Biochemist: The target is a eukaryotic BolA-like protein: MFHGPRQAWVEARLRERFTPTHLEVVNESHGPKENESHFFACIVSEEFEGKKALDRHRLVNAALQNPDGTLPFHALRIAAKTPAQWDADSRVPPAPRCAGGDK

The starting binder is this nanobody: QVQLVESGGGLVQPGGSLRLSCAASRSISSMFYVGWYRQAPGKERESVASHFTDGMIFYADSVKGRFTISRDNAKNTVYLQMNSLKPEDTAVYYCTTMPAGRPLQSWGQGTQVTVSS

The two are predicted to dock like this:
């Protein structure tokens, strides 16, 4: 399985920012995986306690943004849960199906 | 598209050193990261070293402590210092960059490194 430098960087940033009890980063690129263009991140952290989903997503994006506010890849899907939420339901949203013809 | 040209490869004995250079046609300071991959005959291409614009550096476990990636933004050049070379380091080494927010990775044509008695 391809595990590229962009994925490693995302994992390192999220571990540093959130000290997660569970972290899963998935390369969801549909062309060559080496493009590392799309990621899914499942982050389980006490840092999300008391925060609504929109605020959690803002915190995750802020941890990965360039100084100009853009992400260093095309798209990020986020599942941000507290440990209690994870214990109650450890399902993650399914990946979108890629319909591209370039495969 | 940035053009990348590697140099510095060659034949070297085990335990020896080489320094690879990668000249870029555009500013590397604006790229999300610069890095080196390698591909040995019959093997998958693998990441060797990556230097991110935020200062993070990652190495493959097989080269940690022996290889050092660096960059000179003023010269638009990326370097890979390879020390304590082993026969298993024999491969074509490729320089690569990735712009922020774009899925398009740029690659050089590669330089051969051969470690052999």
């Amino acid at each position: 399985m391809f595990h590229g430098p962009r994925q490693a960087w995302v994992e390192a940033r999220l571990r540093e920012r959130f000290t997660p009890t569970h972290l899963e980063v998935v390369n969801e690129s549909h062309g060559p995986k080496e493009n590392e263009s799309h990621f899914f991140a499942c982050i389980v952290s006490e840092e999300f306690e008391g925060k609504k989903a929109l605020d959690r997503h803002r915190l995750v994006n802020a941890a990965l943004q360039n100084p100009d506010g853009t992400l260093p890849f095309h798209a990020l899907r986020i599942a941000a849960k507290t440990p209690a939420q994870w214990d109650a339901d450890s399902r993650v949203p399914p990946a979108p199906r890629c319909a591209g013809g370039d495969k | 598209q940035v053009q990348l040209v590697e140099s510095g490869g060659g034949l070297v004995q085990p335990g020896g050193s080489l320094r690879l250079s990668c000249a870029a046609s555009r500013s590397i300071s604006s790229m999300f990261y610069v890095g080196w991959y390698r591909q040995a005959p019959g093997k998958e291409r693998e990441s060797v070293a990556s230097h991110f614009t935020d200062g993070m550096i990652f190495y493959a476990d097989s080269v940690k402590g022996r290889f050092t990636i660096s960059r000179d933004n003023a010269k638009n050049t990326v370097y890979l210092q390879m020390n304590s070379l082993k026969p298993e380091d024999t491969a074509v080494y490729y320089c690569t960059t990735m712009p922020a927010g774009r899925p398009l990775q740029s690659w050089g044509q590669g330089t051969q490194v051969t470690v052999s008695s």

Structural biologist: All structures and effects here come from comparing computed models, not from measurements.

Biochemist: Numbering sequentially along each chain, what does R102L+P103T do in the nanobody's CDR3?

Structural biologist: R102 has no stable target contact, and P103 only grazes target N35. Predicted binding is reduced, so the parent sequence stays. L102 packs against target F73 and T103 brushes R6, but CDR2 loses some packing on target R6 and W9, which may outweigh the gain.

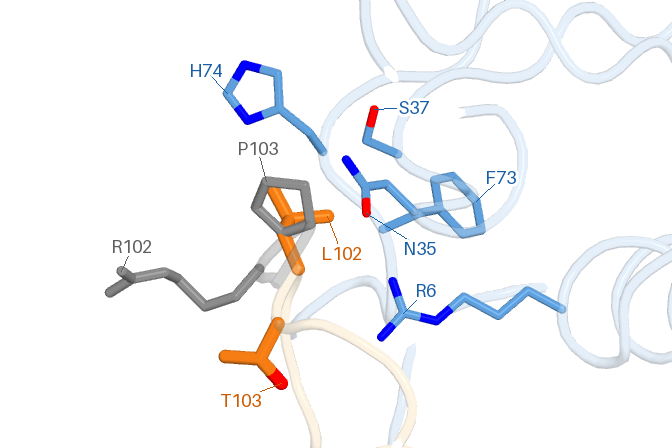
R102L+P103T near target R6, N35 and F73, with old side chains gray, new ones orange and target residues blue. The close-ups each come from a single predicted structure, whose polar contacts are dashed; the text goes by what most predictions agree on, which may be fewer bonds.

Biochemist: What about Y33F+M56R?

Structural biologist: Y33 in CDR1 rests on target P5, and M56 in CDR2 on target W9, A12 and R13. This mutant is predicted to bind more tightly and becomes the parent sequence. F33 grazes target R6, while R56 keeps A12 and R13 and forms a salt bridge with E16. Binder M98 also gains target P72, and binder Q105 hydrogen-bonds to target R6. The bridge plausibly offsets placing arginine beside positive R13, though either replacement could be responsible.

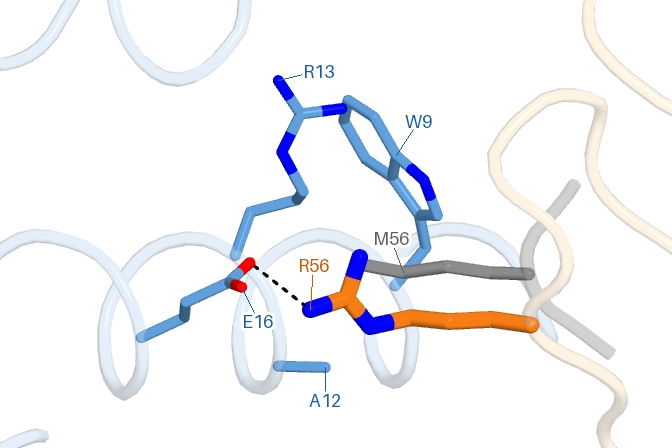
M56R with target W9, A12, R13 and E16.

Biochemist: And P103T+L104S on that background?

Structural biologist: P103 now lies against target F73, while L104 has no consistent partner. Predicted binding is improved, and both replacements carry forward. T103 keeps F73 and adds a backbone hydrogen bond to target R6; S104 stays unengaged. Removing proline may free the loop to make that bond, although the two effects aren't separated.

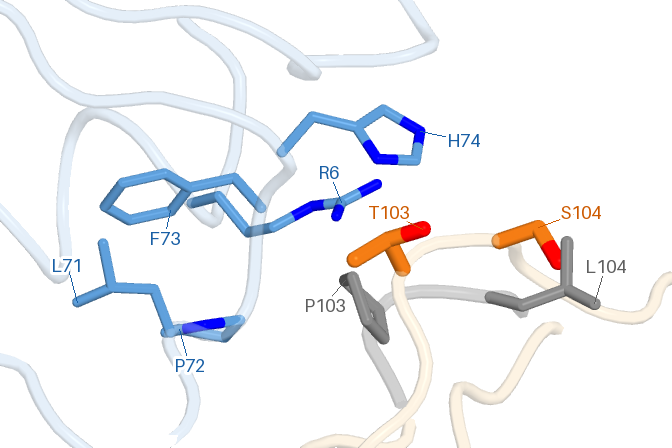
P103T+L104S beside target R6, P72 and F73.

Biochemist: How does F52H+M98I fare?

Structural biologist: F52 in CDR2 contacts target P5, R6 and W9, and M98 in CDR3 contacts target R6 and P72. The pair is expected to hurt badly. H52 loses R6 and I98 loses P72. A smaller polar ring and a branch near the backbone may fill this space poorly.

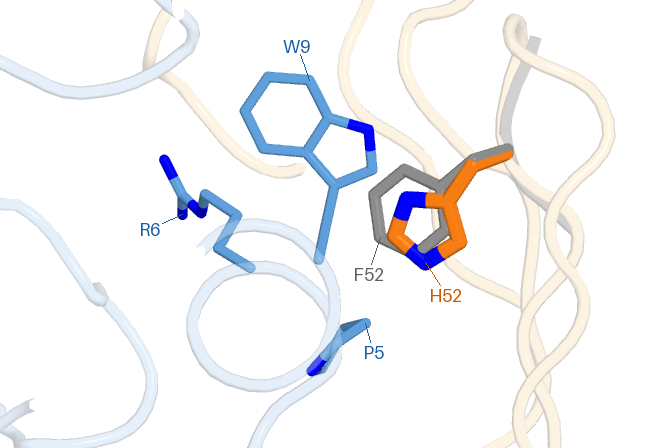
F52H with target P5, R6 and W9.

Biochemist: What happens with F32H+F52W?

Structural biologist: F32 in CDR1 packs against target R6, W9 and P72, and F52 against P5, R6 and W9. Predicted binding is greatly reduced. H32 trades R6 and W9 for hydrogen bonds to target N66 and T70, while W52 keeps its partners and adds P72. Perhaps polar bonds cannot replace the lost packing, or tryptophan is too bulky.

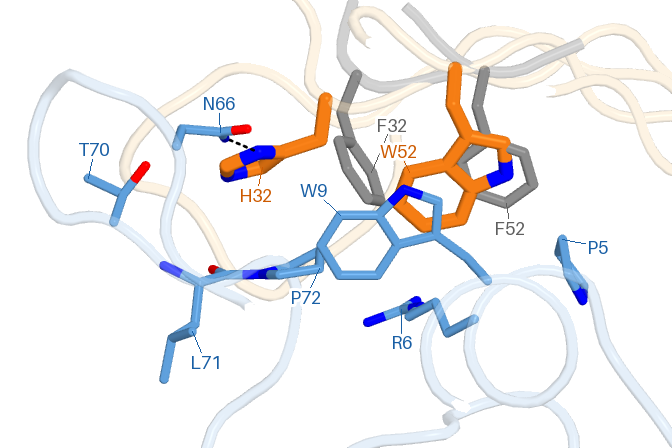
F32H+F52W among target P5, R6, W9, N66, T70 and P72.

Biochemist: And F58W+T103Q?

Structural biologist: F58 in CDR2 covers target A8, W9 and A12; T103 engages target R6 and F73. The mutant is predicted to bind more weakly. W58 shifts to target G4 and P5, and Q103 touches target F73 and H74 without the R6 bond. Binder M98 also loses P72. Both larger side chains may fit less well.

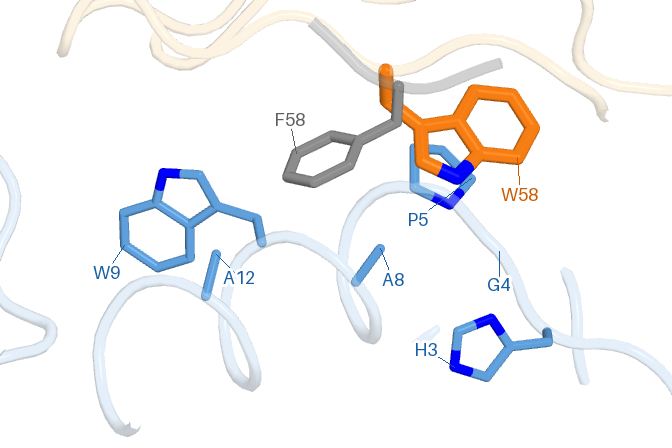
F58W with target G4, P5, A8, W9 and A12.

Biochemist: What does F52M do alone?

Structural biologist: The phenyl ring sits against target P5, R6 and W9. Replacing it is expected to hurt. M52 retains P5 and W9, but both it and binder F32 lose R6. A flexible chain probably supports this cluster less well than a flat ring, despite being hydrophobic.

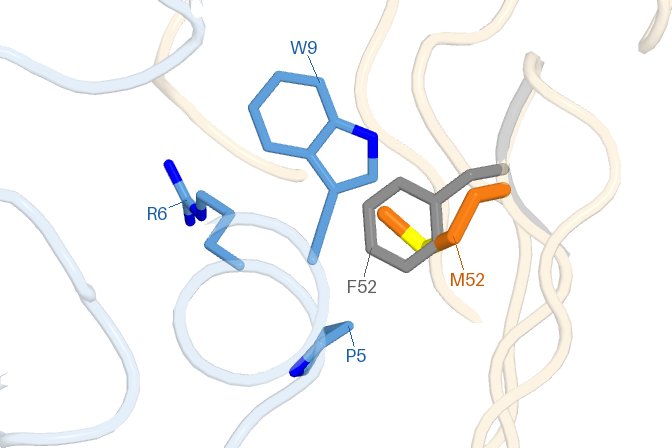
F52M beside target P5, R6 and W9.

Biochemist: How about D54G+R102L?

Structural biologist: D54 in CDR2 hydrogen-bonds to target W9 and forms a salt bridge with R13; R102 skims target P72. Predicted binding falls sharply. The complex is too uncertain to assign new contacts, but losing the aspartate's polar interactions is a plausible cause.

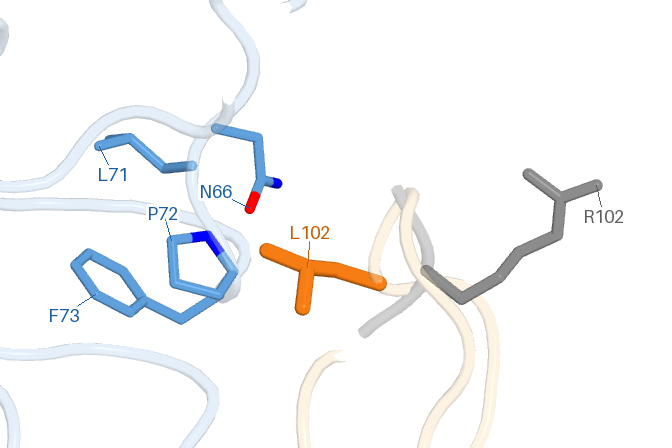
R102L, with the mutant laid onto the parent's pose, near target N66, L71, P72 and F73.

Biochemist: And T103L?

Structural biologist: T103 has its backbone bond to target R6 and packing on F73. Predicted binding is reduced. Leucine spreads across target P72, F73 and H74, but the bond disappears. That suggests the loop's backbone position matters more than extra hydrophobic contact.

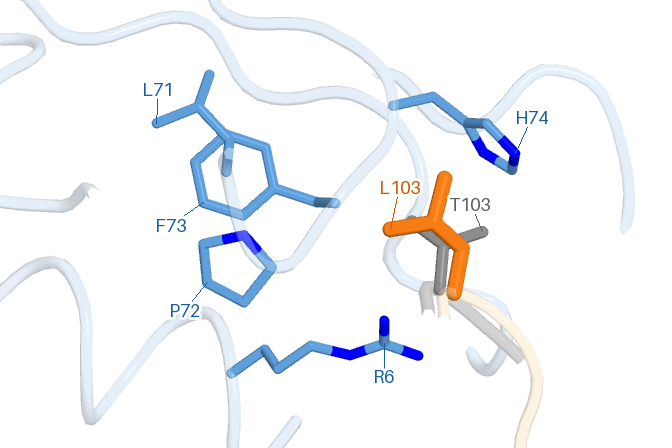
T103L with target R6, P72, F73 and H74.

Biochemist: What comes of S50D+R56I in CDR2?

Structural biologist: S50 touches target P5, while R56 lies along target A12 and R13 and pairs with E16. This mutant is predicted to bind far more weakly. It has no reliable placement on the target. Burying a charge against proline and removing the salt bridge could each be costly.

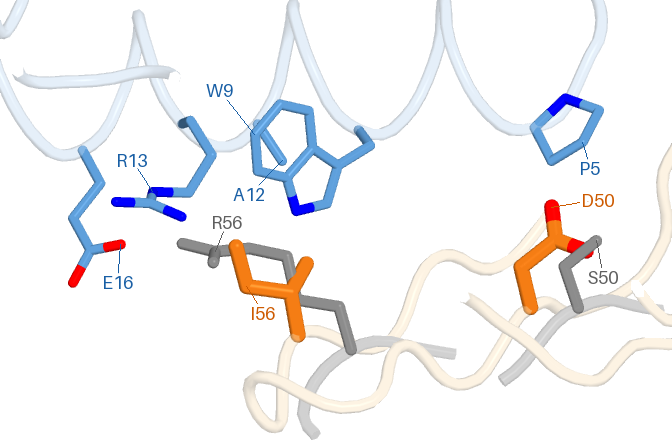
S50D+R56I near target P5, A12, R13 and E16.

Biochemist: What about R56M+S104D?

Structural biologist: R56 has those same partners, and S104 has no stable one. The combination is expected to hurt considerably. M56 packs on target A8, W9 and A12 with no bridge to E16, and binder F58 loses W9. The missing bridge is a likely contributor, though D104, which makes no lasting contact, could act indirectly.

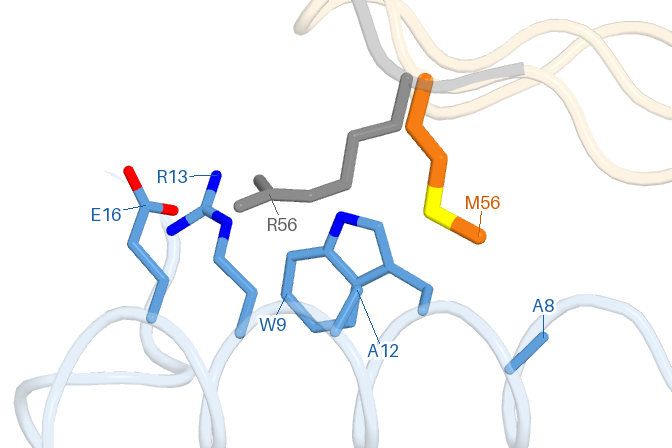
R56M with target A8, W9, A12, R13 and E16.

Biochemist: How does F33T compare?

Structural biologist: In the current parent sequence, F33 packs against target P5 and R6. Predicted binding is much reduced. Threonine holds neither, and binder R45 and Q105 lose their respective bonds to target E34 and R6. The ring may help seat the wider interface.

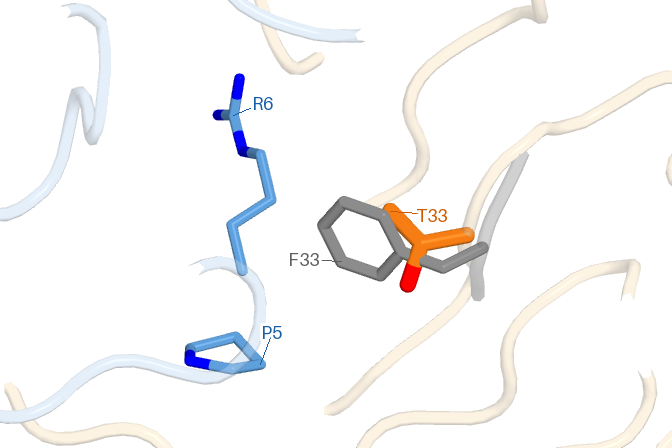
F33T beside target P5 and R6.

Biochemist: And F33L+G101S?

Structural biologist: F33 covers target P5 and R6, and G101 in CDR3 lightly meets target N66 and T70. Much weaker binding is predicted. L33 disengages and S101 only grazes T70. Binder D54 gains packing on target W9, and binder A100 a backbone bond to N66, but T103 loses its bond to R6. Leucine may be a poor substitute for the ring, though G101S could contribute.

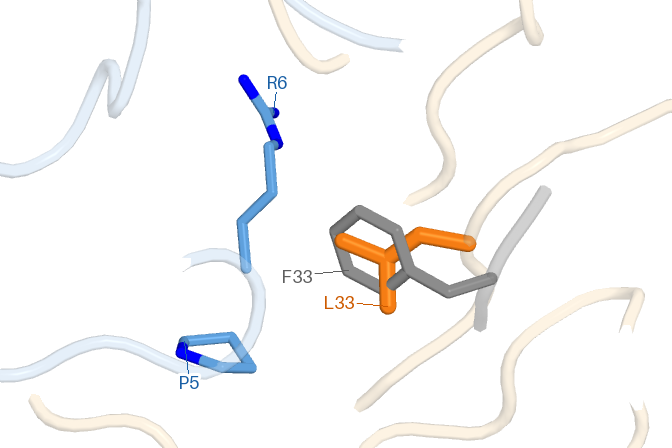
F33L with target P5 and R6.

Biochemist: What does F52Q+R102W give?

Structural biologist: F52 nestles among target P5, R6 and W9, whereas R102 hardly reaches target P72. Predicted binding drops steeply. No dependable arrangement emerges, so tryptophan's role is unclear, but losing the phenyl ring would fit the other results at binder position 52.

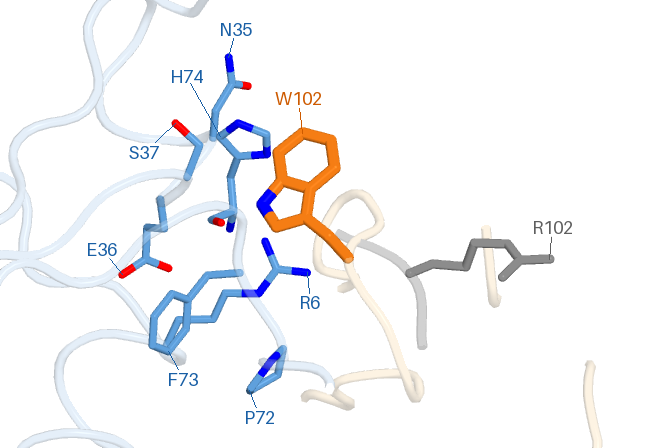
R102W near target R6, E36, P72 and F73.

Biochemist: What about D54G by itself?

Structural biologist: D54 bonds to target W9 and R13. Its removal is expected to hurt severely. Glycine makes no persistent contact, while binder R56 loses R13 and binder F58 loses W9. The aspartate seems to anchor CDR2 against the target helix.

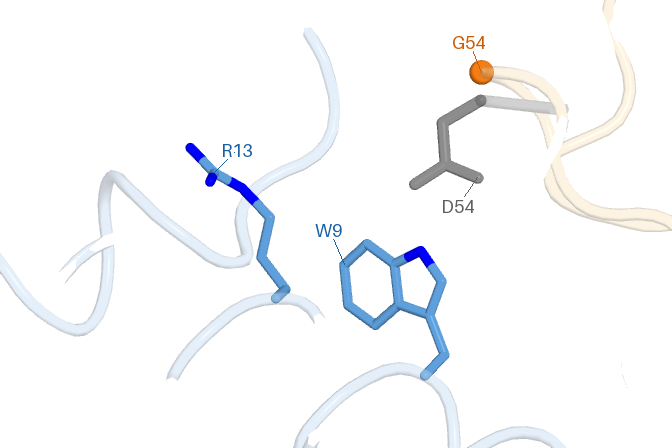
D54G with target W9 and R13.

Biochemist: And R102G+T103E?

Structural biologist: R102 brushes target P72, and T103 holds target R6 and F73. Predicted binding is greatly reduced. Neither new residue settles on the target, binder M98 loses P72, and binder R45 loses its bridge to target E34. Added flexibility or the shift toward negative charge may displace CDR3.

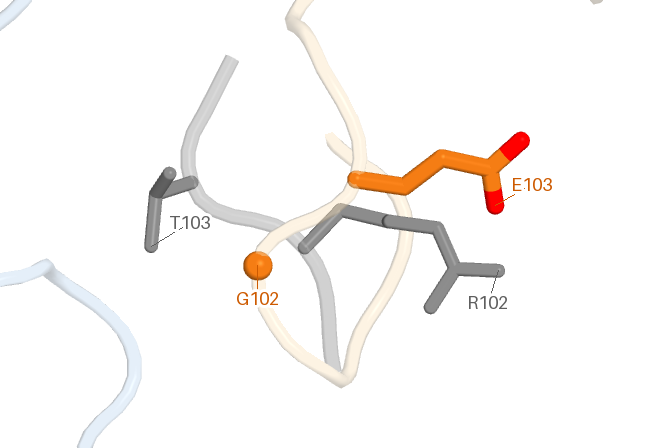
R102G+T103E, with the old binder laid onto the new pose and no target residue close enough to draw.

Biochemist: What happens with M98L?

Structural biologist: M98 packs against target R6 and P72. The replacement is expected to help, and it joins the parent sequence. L98 keeps both partners, while binder F32 loses R6, so the contacts don't explain the gain. Leucine may simply fill the space with less flexibility.

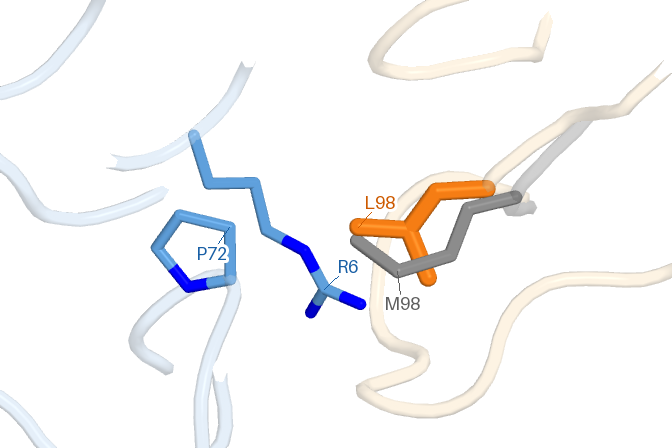
M98L beside target R6 and P72.

Biochemist: How does D54N fare?

Structural biologist: D54 still has its hydrogen bond to target W9 and salt bridge to R13. The mutant is predicted to bind much more weakly. N54 merely grazes W9, and binder R56 loses R13. Since asparagine is nearly the same size, the negative charge is probably what matters.

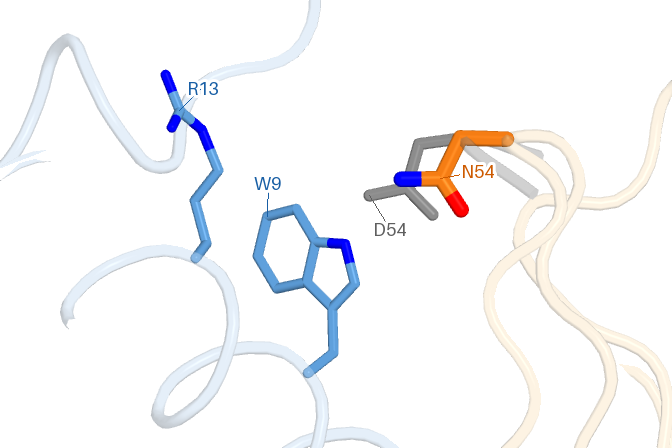
D54N with target W9 and R13.

Biochemist: And F32L+F58I?

Structural biologist: F32 contacts target W9 and P72, and F58 contacts target A8, W9 and A12. Predicted binding is strongly reduced. L32 keeps only P72, and I58 only A8. Binder S47, F52 and D54 gain some packing, but binder R56 and T103 lose target R13 and F73, respectively. The smaller side chains probably enclose W9 less well, though their shares are unresolved.

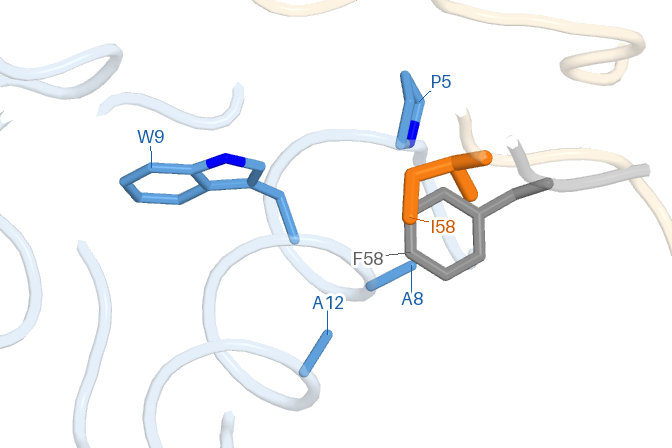
F58I with target P5, A8, W9 and A12.

Biochemist: Which sequence comes out best overall?

Structural biologist: The one carrying Y33F+M56R+M98L+P103T+L104S. Its predicted binding is far better than the start's, and its interface is modelled with confidence: QVQLVESGGGLVQPGGSLRLSCAASRSISSMFFVGWYRQAPGKERESVASHFTDGRIFYADSVKGRFTISRDNAKNTVYLQMNSLKPEDTAVYYCTTLPAGRTSQSWGQGTQVTVSS

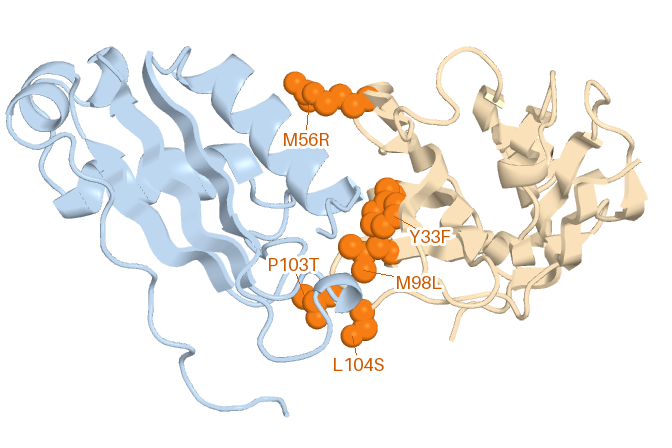
The final complex, with the target pale blue, the binder pale orange and side chains that differ from the start as orange spheres.

Biochemist: So what does this target want from a binder?

Structural biologist: The predictions favor aromatic packing around the target helix at P5, R6, A8, W9 and A12, supplied by phenylalanines at binder positions 32, 33, 52 and 58. Farther along that helix they favor complementary charges: binder D54 for target W9 and R13, and binder R56 for target E16. Single replacements support F33, F52 and D54 directly, while the case for the others rests on paired changes.

In CDR3, the models prefer leucine at 98 against target R6 and P72, and threonine at 103, which combines a backbone bond to R6 with packing on target F73. Binder Q105 also bonds to R6. The framework contributes too, with Y37 on target F2 and P5, and R45 and W107 on target E34.

The predictions disfavor neutralizing binder position 54, replacing the phenyl rings with aliphatic or polar side chains, and trading the backbone bond at 103 for more packing. Mutants that include tryptophan at 52 or 58, aspartate at 50 or a replacement at 102 also fare worse, though each carries another change. Throughout, new contacts at the edge seldom make up for losing those around target R6, W9 and R13.